The target is the TrbM protein from Gammaproteobacteria, and the binder is an antibody Fv with a heavy and a light chain. The chemical problem is that the site has three characters at once. Its helices show a greasy strip, with I31 and F34 at the centre. Acidic residues D24, E83 and D85 sit at one side. A loop rich in glycine, T40 to G45, has few side chains to hold and offers mostly backbone. A binder has to cover the grease, answer the acids and find something to grip on the loop.

Everything here, structures and binding effects alike, comes from computation; the effects are plausible, but nothing has been measured. Residues are numbered sequentially along each chain.

Target sequence: MKKTLLSTAFLCITASVSVPAQADNACKVVICLFGKMTGTSGGAGCHSAEKQFFSLNAFKKREHFNPAKTFALRQAFLGECIEADPATVSQVLSQFGRIRG

Starting antibody, heavy then light: VH: DVQLQESGPSLVKPSQTLSLTCSVTGDRLKFSFISWIRKFPGNRLEYMGYVLLDDLYNYNPSLKSRISITRDTSKNQYYLDLNSVTTEDTATYYCANMFRHYWGQGTLVTVSA VL: DIVLTQSPATLSVTPGNSVSLSCRASQSIRRSLHWYQQKSHESPRLLIKYASTRASGIPSRFRGRGRGTRFRLSINSVETEDFGMYFCQQSRNVPFTFGGGTKLEIK

Predicted complex (target, then binder):
Amino acid sequence: MKKTLLSTAFLCITASVSVPAQADNACKVVICLFGKMTGTSGGAGCHSAEKQFFSLNAFKKREHFNPAKTFALRQAFLGECIEADPATVSQVLSQFGRIRG
Amino acid sequence: DVQLQESGPSLVKPSQTLSLTCSVTGDRLKFSFISWIRKFPGNRLEYMGYVLLDDLYNYNPSLKSRISITRDTSKNQYYLDLNSVTTEDTATYYCANMFRHYWGQGTLVTVSA
Amino acid sequence: DIVLTQSPATLSVTPGNSVSLSCRASQSIRRSLHWYQQKSHESPRLLIKYASTRASGIPSRFRGRGRGTRFRLSINSVETEDFGMYFCQQSRNVPFTFGGGTKLEIK
């Protein structure tokens, strides 16, 4: 079961990372998406962060993309950055939270 | 609490390079969105440029040939270099974290022959 | 670059009265407009973020509104501590430009 094993393996790895490391990763994503939202794009340091964010996609049955659940996944992920201004996170999610990655 | 502090010379001669340091203390994060802003006599504010993480730099087009913004990650410091200054570069210089809304106190730099 | 035009340049008011400051953008910036107050010899102080959200610790007499290209900052019942410079700033696109400012002074 490829997706079950990959999902479990990734979740286990991320779950074993310290809380500061997870929060730092989410903060990097918020900063990079803020940059993207304001006309900055393409930096090597932000490439993986953007990829991680847009890899969070939820689907209804058989590949029907679910924008509302995708937004919720991304909101939960960005919310790990407690240092971010919630108003800025809301703007990022308004622009990128519902689009299929 | 997060604090930003600008430091550098208060007087620079024309044609020289203005070099300023922004020191960040009390911040758990080792990466940020740091901007440089200056206020001219007469209260006009100008956004000079920023660094986003270590890789992305963007400069105001009006300054792009003269400005360099860099960072030392080991010291959590950010640097502004402005080349070939003239008296028109006399201003109070601020560093700011535009992501978390922190401003330094500002440092006045006078460019005088 | 996105140009922000503030008006009026100077606004004289008697304490206790209310005022409204205007900021116009040269193109739509949606809600990505912020208001700062700056008093003499101080750093800019964030008042309003994203058109209408007050920053932490800002009194409720400060209210922002607008979207697109037209924005206003209202100060109800101006207090003596409110005199100084007011700037709008956009964060829609880099460079994050500032308006020319409105000086709020005692009448």

In the starting model, heavy F31, F33, L52 and F99 cover the greasy strip. Heavy R28 and light K49 face the acids, and heavy Y50, D55 and L56 meet the loop. Light Y50 and F96 hold the far side, around A87, T88 and F34. This is the first current lead.

## Candidate 1: heavy R28E / light Y50R

Heavy R28, in CDR-H1, forms salt bridges with target D24 and E83. Light Y50, in CDR-L2, packs against A87, T88 and Q91 and hydrogen-bonds to T88. The first substitution reverses a charge; the second trades an aromatic ring for a charged chain.

Note: heavy R28E / light Y50R is expected to weaken the complex with the target by a large margin. The current lead stays. Neither new side chain can be placed with confidence, so there are no new contacts to read. A glutamate facing two acids should be repelled, which may be part of the loss, but the pair doesn't show how much each substitution costs.

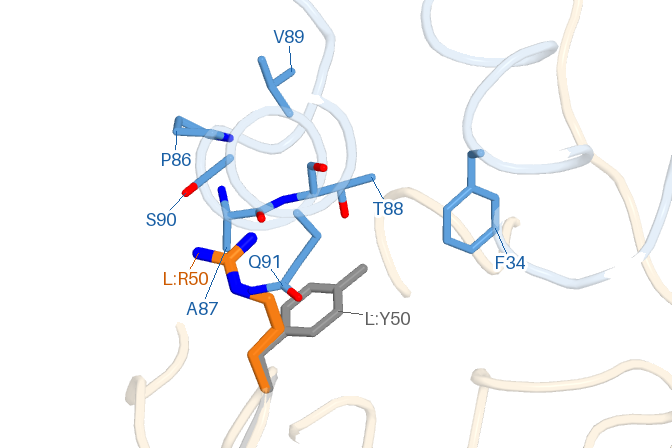
Close-up of light Y50R laid onto the earlier design's pose, with the old side chain gray, the new one orange and target residues including A87, T88 and Q91 blue. Dashes in these pictures mark polar contacts in a single prediction; the text goes by what most predictions agree on, which may be fewer bonds.

## Candidate 2: heavy F33Y / heavy Y50R

Heavy F33, in CDR-H1, packs on target I31 and F34. Heavy Y50, in CDR-H2, packs on T40 and hydrogen-bonds to it.

Here's the takeaway for heavy F33Y / heavy Y50R: predicted binding holds steady, and the current lead is kept. Y33 still covers F34 but drops I31, while heavy F99 picks up F34. R50 hydrogen-bonds to both T38 and T40. The likely reason for the even result is that both new residues can still do much of the old job, one as an aromatic and the other as a polar partner for threonine.

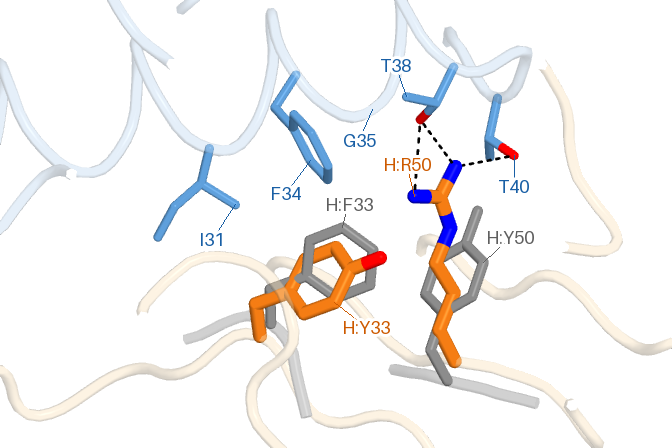
Close-up of heavy F33Y and heavy Y50R beside target I31, F34, T38 and T40.

## Candidate 3: heavy F99Y / heavy R100K

Both positions are in CDR-H3. Heavy F99 packs on target V30, I31 and A84, and heavy R100 lies against E83.

Heavy F99Y / heavy R100K is likely, relative to the current lead, detrimental to binding the target, so it is not carried forward. In the model, Y99 keeps V30 and I31, reaches T88 and hydrogen-bonds to the backbone of D85. K100 has only marginal contact with E83. Nearby, heavy K30 gains a salt bridge with D24, but heavy R28 loses its bridge to E83 and heavy H101 its hydrogen bond to D85. These losses may outweigh the gains, though the pair can't be separated.

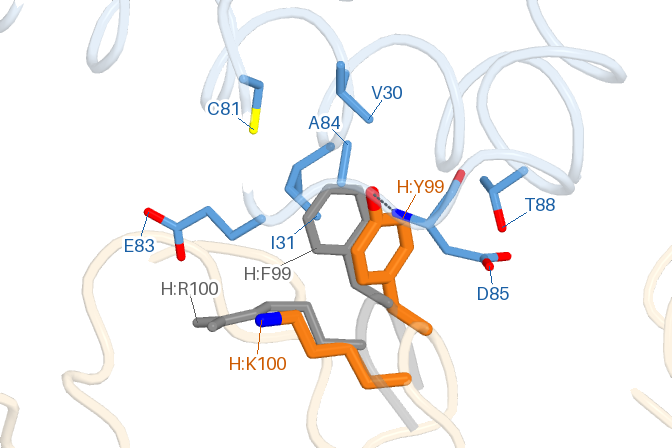
Close-up of heavy F99Y and heavy R100K beside target V30, I31, E83, D85 and T88.

## Candidate 4: light Y50R / light F96W

Light Y50 appears again, with its packing on target A87, T88 and Q91 and its hydrogen bond to T88. Light F96, in CDR-L3, packs on F34 and T38, and here becomes the larger tryptophan.

On this prediction, light Y50R / light F96W would make binding much weaker, and the current lead stands. Again the model offers no trustworthy position for either residue. Arginine can't replace the tyrosine's aromatic ring, a plausible part of the loss. Whether tryptophan is too bulky for its place remains open, because it was only tried in this company.

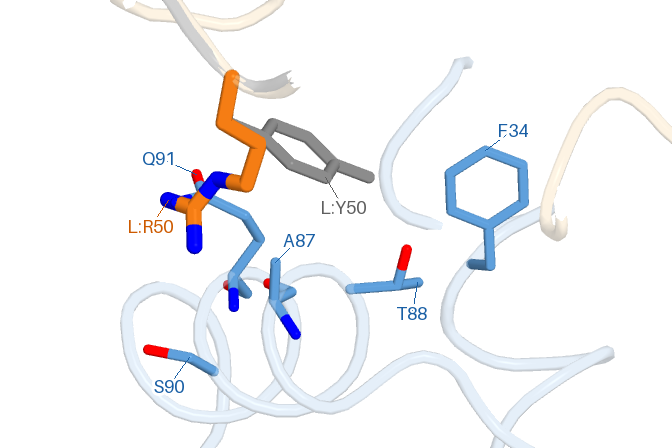
Close-up of light Y50R laid onto the earlier design's pose, with target F34, A87, T88 and Q91 drawn.

## Candidate 5: heavy F99L / light S91V

Heavy F99 packs on target V30, I31 and A84. Light S91, in CDR-L3, has only slight contact with T38.

Note: heavy F99L / light S91V is expected to strengthen the complex with the target, and it becomes the current lead. L99 keeps I31 and shifts from V30 and A84 to F34. V91 is as marginal as the serine was, and heavy D55 now also packs on G43. Leucine is smaller than phenylalanine but still greasy, which may suit the spot between I31 and F34. The contacts point to position 99, but no variant isolates it.

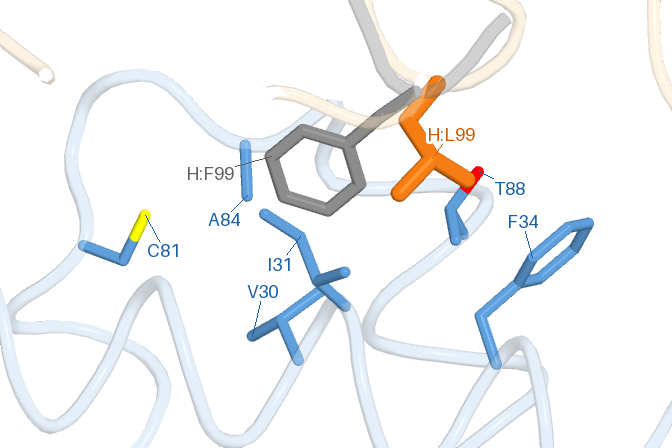
Close-up of heavy F99L beside target V30, I31, F34 and A84.

## Candidate 6: heavy F33L / heavy L53F

In the current lead, heavy F33 packs on target I31 and F34, and heavy L53, in CDR-H2, packs on K28 and G45. The two substitutions exchange a phenylalanine and a leucine between neighbouring loops.

Here's the takeaway for heavy F33L / heavy L53F: predicted binding improves, and the pair joins the current lead. L33 keeps F34 but lets go of I31. F53 holds K28 and G45 and adds C46, while light V94 gains contact with G39. The broader ring at 53 probably covers more of the target surface, though the gain belongs to the pair.

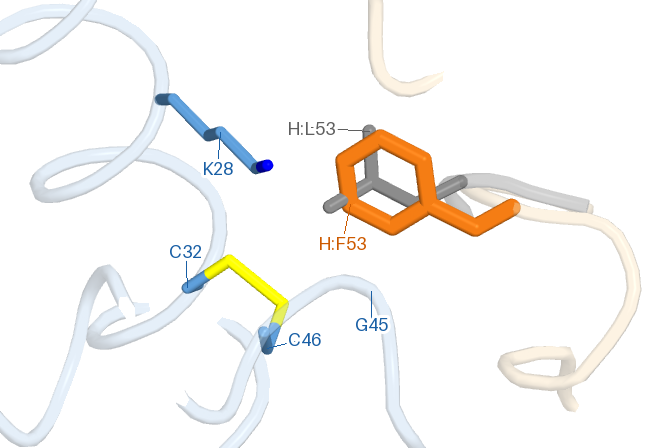
Close-up of heavy L53F beside target K28, C32, G45 and C46.

## Candidate 7: heavy N58Y / light R92N

Both residues sit at the margin. Heavy N58, in CDR-H2, just reaches target T40, and light R92, in CDR-L3, just reaches M37 and T38.

Heavy N58Y / light R92N is likely, relative to the current lead, neutral for binding the target, and the lead is unchanged. Y58 and N92 touch the same residues as lightly as before, and heavy L33 regains I31. With so little contact at either position, a small effect is unsurprising.

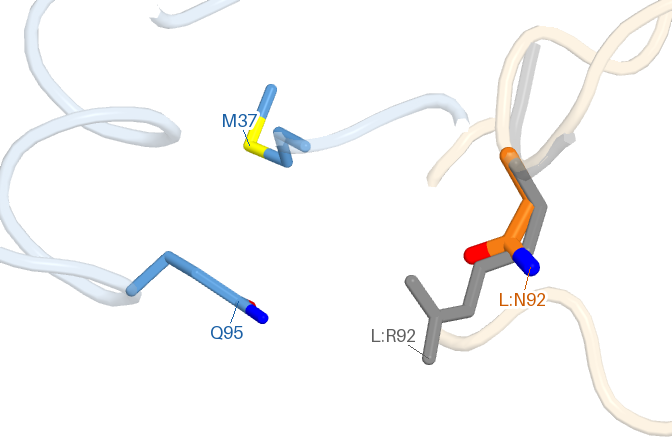
Close-up of light R92N beside target M37 and Q95.

## Candidate 8: heavy F53Y / heavy L56Y

Heavy F53 packs on target K28, G45 and C46. Heavy L56, also in CDR-H2, packs on T40, S41 and C46. Both become tyrosine.

On this prediction, heavy F53Y / heavy L56Y would make binding weaker, and the current lead stays. Y53 loses C46. Y56 keeps its old contacts, adds G42 and hydrogen-bonds to the backbone of C32. The contact list alone therefore doesn't explain the loss; one possibility is the cost of placing two polar hydroxyls where greasy side chains had been.

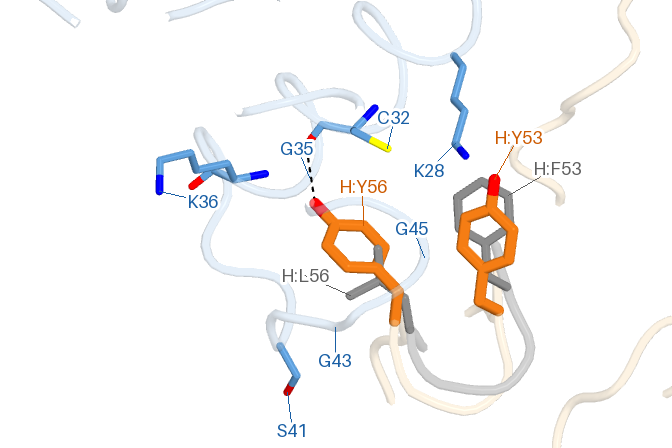
Close-up of heavy F53Y and heavy L56Y beside target K28, C32, S41, G43 and G45.

## Candidate 9: heavy L33V / heavy L52I

Heavy L33 packs on target F34, and heavy L52, in CDR-H2, packs on I31. Both substitutions stay greasy but change the side chain's shape.

Note: heavy L33V / heavy L52I is expected to weaken the complex with the target, so it is set aside. V33 touches I31 instead of F34, while I52 keeps I31. Contacts also disappear elsewhere: heavy L29 with E83, heavy L56 with C46 and light V94 with G39. Valine is shorter than leucine, which may be why F34 is lost.

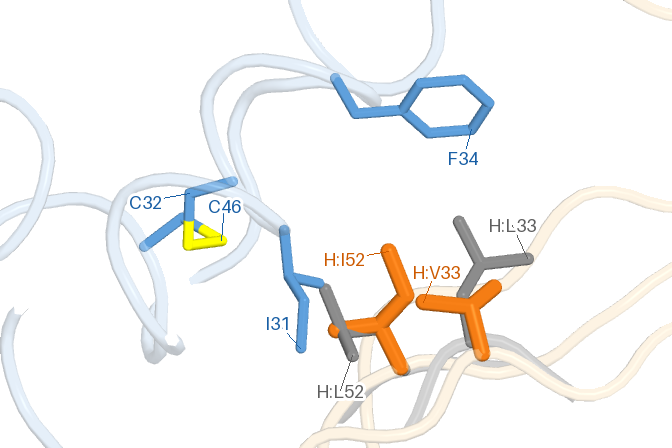
Close-up of heavy L33V and heavy L52I beside target I31, C32, F34 and C46.

## Candidate 10: heavy Y50L / heavy F53L

Heavy Y50 packs on and hydrogen-bonds to target T40. Heavy F53 packs on K28, G45 and C46, and here returns to the leucine of the starting antibody.

Here's the takeaway for heavy Y50L / heavy F53L: predicted binding holds steady, and the current lead remains. L50 has no steady contact with the target, and L53 keeps only K28. Heavy L99 leaves F34 for A84 and forms a backbone-to-backbone hydrogen bond with D85, which heavy H101 now also packs against. These new contacts may compensate for those lost on the loop.

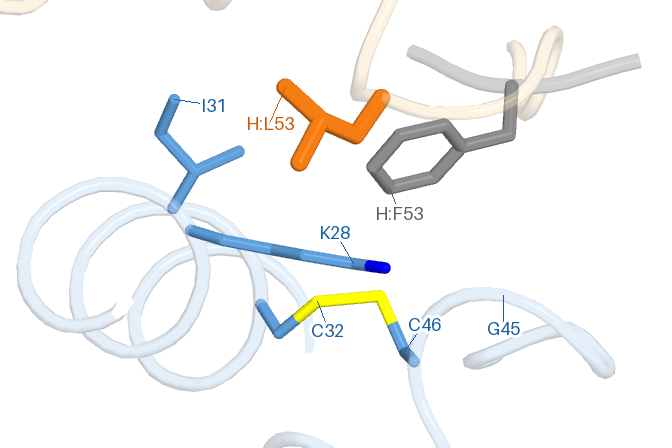
Close-up of heavy F53L beside target K28, I31, G45 and C46.

## Candidate 11: heavy L99R / light Y50L

Heavy L99 packs on target I31 and F34. Light Y50 has its usual packing on A87, T88 and Q91 and its hydrogen bond to T88.

Heavy L99R / light Y50L is likely, relative to the current lead, strongly detrimental to binding the target, and it is dropped. Neither residue can be placed reliably in the model. A charged arginine is a poor match for the greasy I31 and F34, while leucine at light 50 lacks the tyrosine's hydroxyl and ring. The two costs can't be divided.

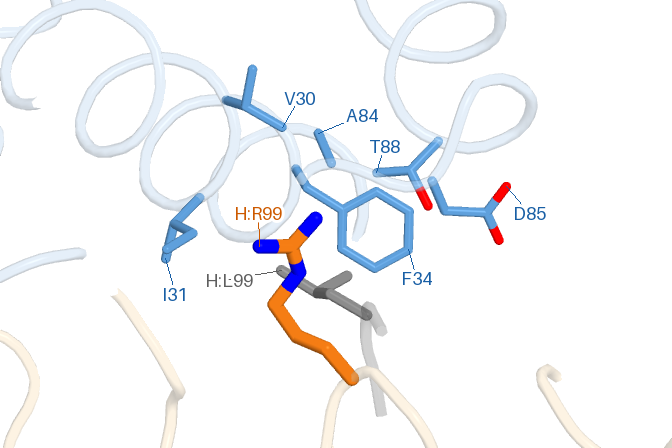
Close-up of heavy L99R beside target I31, F34, A84 and D85.

## Candidate 12: heavy Y50L / light Y50T

Two tyrosines that share a number are replaced. The heavy one packs on and hydrogen-bonds to target T40; the light one packs on A87, T88 and Q91 and hydrogen-bonds to T88.

On this prediction, heavy Y50L / light Y50T would make binding much weaker, and the current lead holds. Heavy L50 has only slight contact with T40. Light T50 keeps Q91 but loses A87 and T88, and heavy L56 loses C46. Since heavy Y50L was tolerated alongside F53L, suspicion falls on the light chain, where threonine has a hydroxyl but no ring.

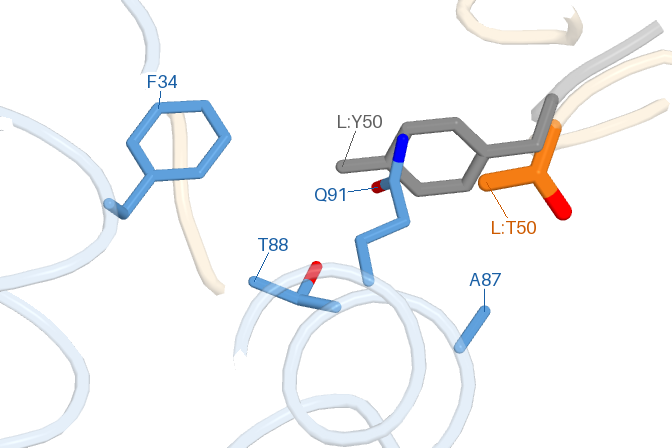
Close-up of light Y50T beside target F34, A87, T88 and Q91.

## Candidate 13: heavy L52Y / heavy L56S

Heavy L52 packs on target I31, and heavy L56 packs on T40, S41 and C46. Both leucines give way to residues with a hydroxyl.

Note: heavy L52Y / heavy L56S is expected to weaken the complex with the target, and the current lead is retained. Y52 keeps I31 and adds S41, G42 and C46. S56 packs on G42 and hydrogen-bonds to the backbone of G43, as does heavy D54. Heavy Y50 no longer packs on T40, and light V94 loses G39. New contacts are plentiful, so the list doesn't account for the loss; less greasy cover from position 56 is one possible factor.

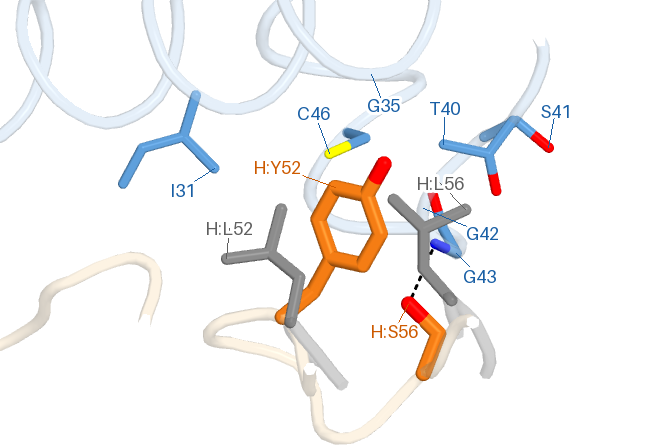
Close-up of heavy L52Y and heavy L56S beside target I31, T40, S41, G42 and G43.

## Candidate 14: heavy Y57D / light K49R

Heavy Y57, in CDR-H2, has only slight contact with target T40. Light K49, a framework residue, packs on D85 and A87 and forms a salt bridge with D85.

Here's the takeaway for heavy Y57D / light K49R: predicted binding holds steady, with no change of lead. D57 is as peripheral as the tyrosine. R49 repeats every contact of the lysine, as expected when one positive charge replaces another. Elsewhere, heavy H101 packs on D85, while heavy R28 loses its bridge to D24 and heavy L56 loses C46.

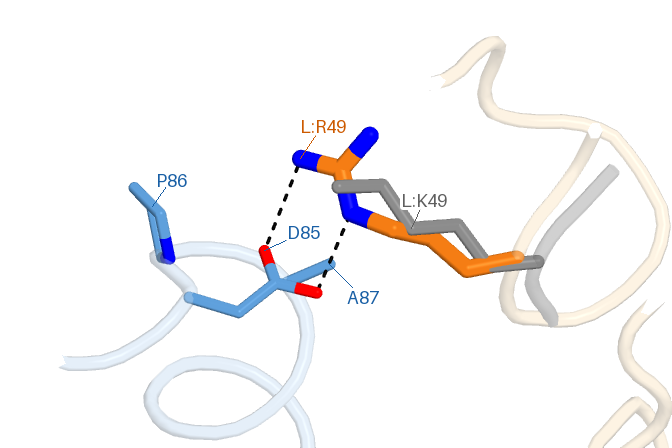
Close-up of light K49R beside target D85, P86 and A87.

## Candidate 15: heavy F53Y / light Y50S

Heavy F53 packs on target K28, G45 and C46. Light Y50 again holds A87, T88 and Q91, with its hydrogen bond to T88.

Heavy F53Y / light Y50S is likely, relative to the current lead, strongly detrimental to binding the target, and it is not adopted. No confident placement emerges for either residue. Heavy F53Y came with a smaller predicted loss when paired with L56Y, so the light-chain change is the likelier main cause: serine is small and has no ring.

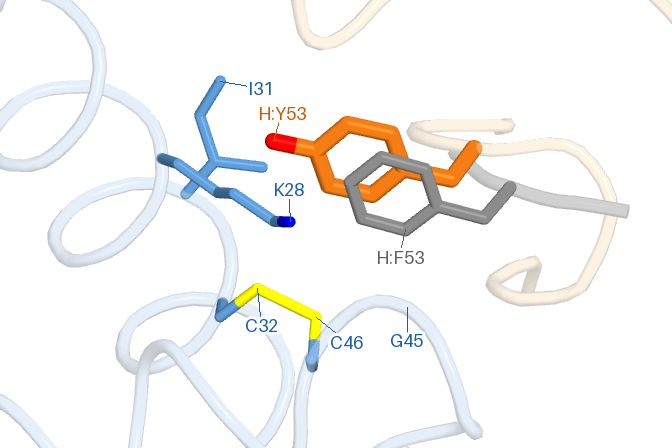
Close-up of heavy F53Y beside target K28, C32, G45 and C46.

## Where the lead ends up

The best design overall is the one reached with heavy F33L / heavy L53F, which also carries heavy F99L / light S91V. It is predicted to bind better than the starting antibody.

Final antibody, heavy then light: VH: DVQLQESGPSLVKPSQTLSLTCSVTGDRLKFSLISWIRKFPGNRLEYMGYVLFDDLYNYNPSLKSRISITRDTSKNQYYLDLNSVTTEDTATYYCANMLRHYWGQGTLVTVSA VL: DIVLTQSPATLSVTPGNSVSLSCRASQSIRRSLHWYQQKSHESPRLLIKYASTRASGIPSRFRGRGRGTRFRLSINSVETEDFGMYFCQQVRNVPFTFGGGTKLEIK

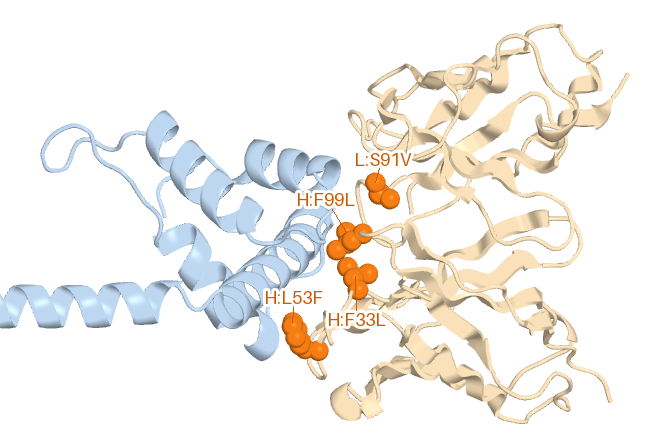
The whole final complex, with the target pale blue, the binder pale orange and the side chains that differ from the start shown as orange spheres.

## What this target wants from a binder

The predictions most consistently favor tyrosine at light 50, against target A87, T88 and Q91. Arginine, leucine, threonine and serine all came with large predicted losses. Each had a partner, so the evidence is strong but not clean. None of the four offers both a ring and a hydroxyl.

Against I31 and F34, the predictions favor greasy side chains from the heavy chain. Leucine at 99 and at 33 belongs to the improved pairs; arginine at 99 and valine at 33 belong to losing ones. Leucine also looks the safer choice at 52 and 56, since every replacement there came in a weaker pair. Phenylalanine at 53 is a reasonable choice, but leucine may do nearly as well, and tyrosine appeared only in losing pairs.

Near D24, E83 and D85, positive charge is the sensible match. Lysine and arginine look interchangeable at light 49, but the heavy R100K pair lost ground, so one can't be assumed to replace the other everywhere. Negative charge at heavy 28 is best avoided.

Heavy 50 seems forgiving beside T40, and heavy 57, heavy 58 and light 92 at the rim offer little leverage. More contacts alone are not a reliable guide: two CDR-H2 pairs gained several and were still predicted to bind less well.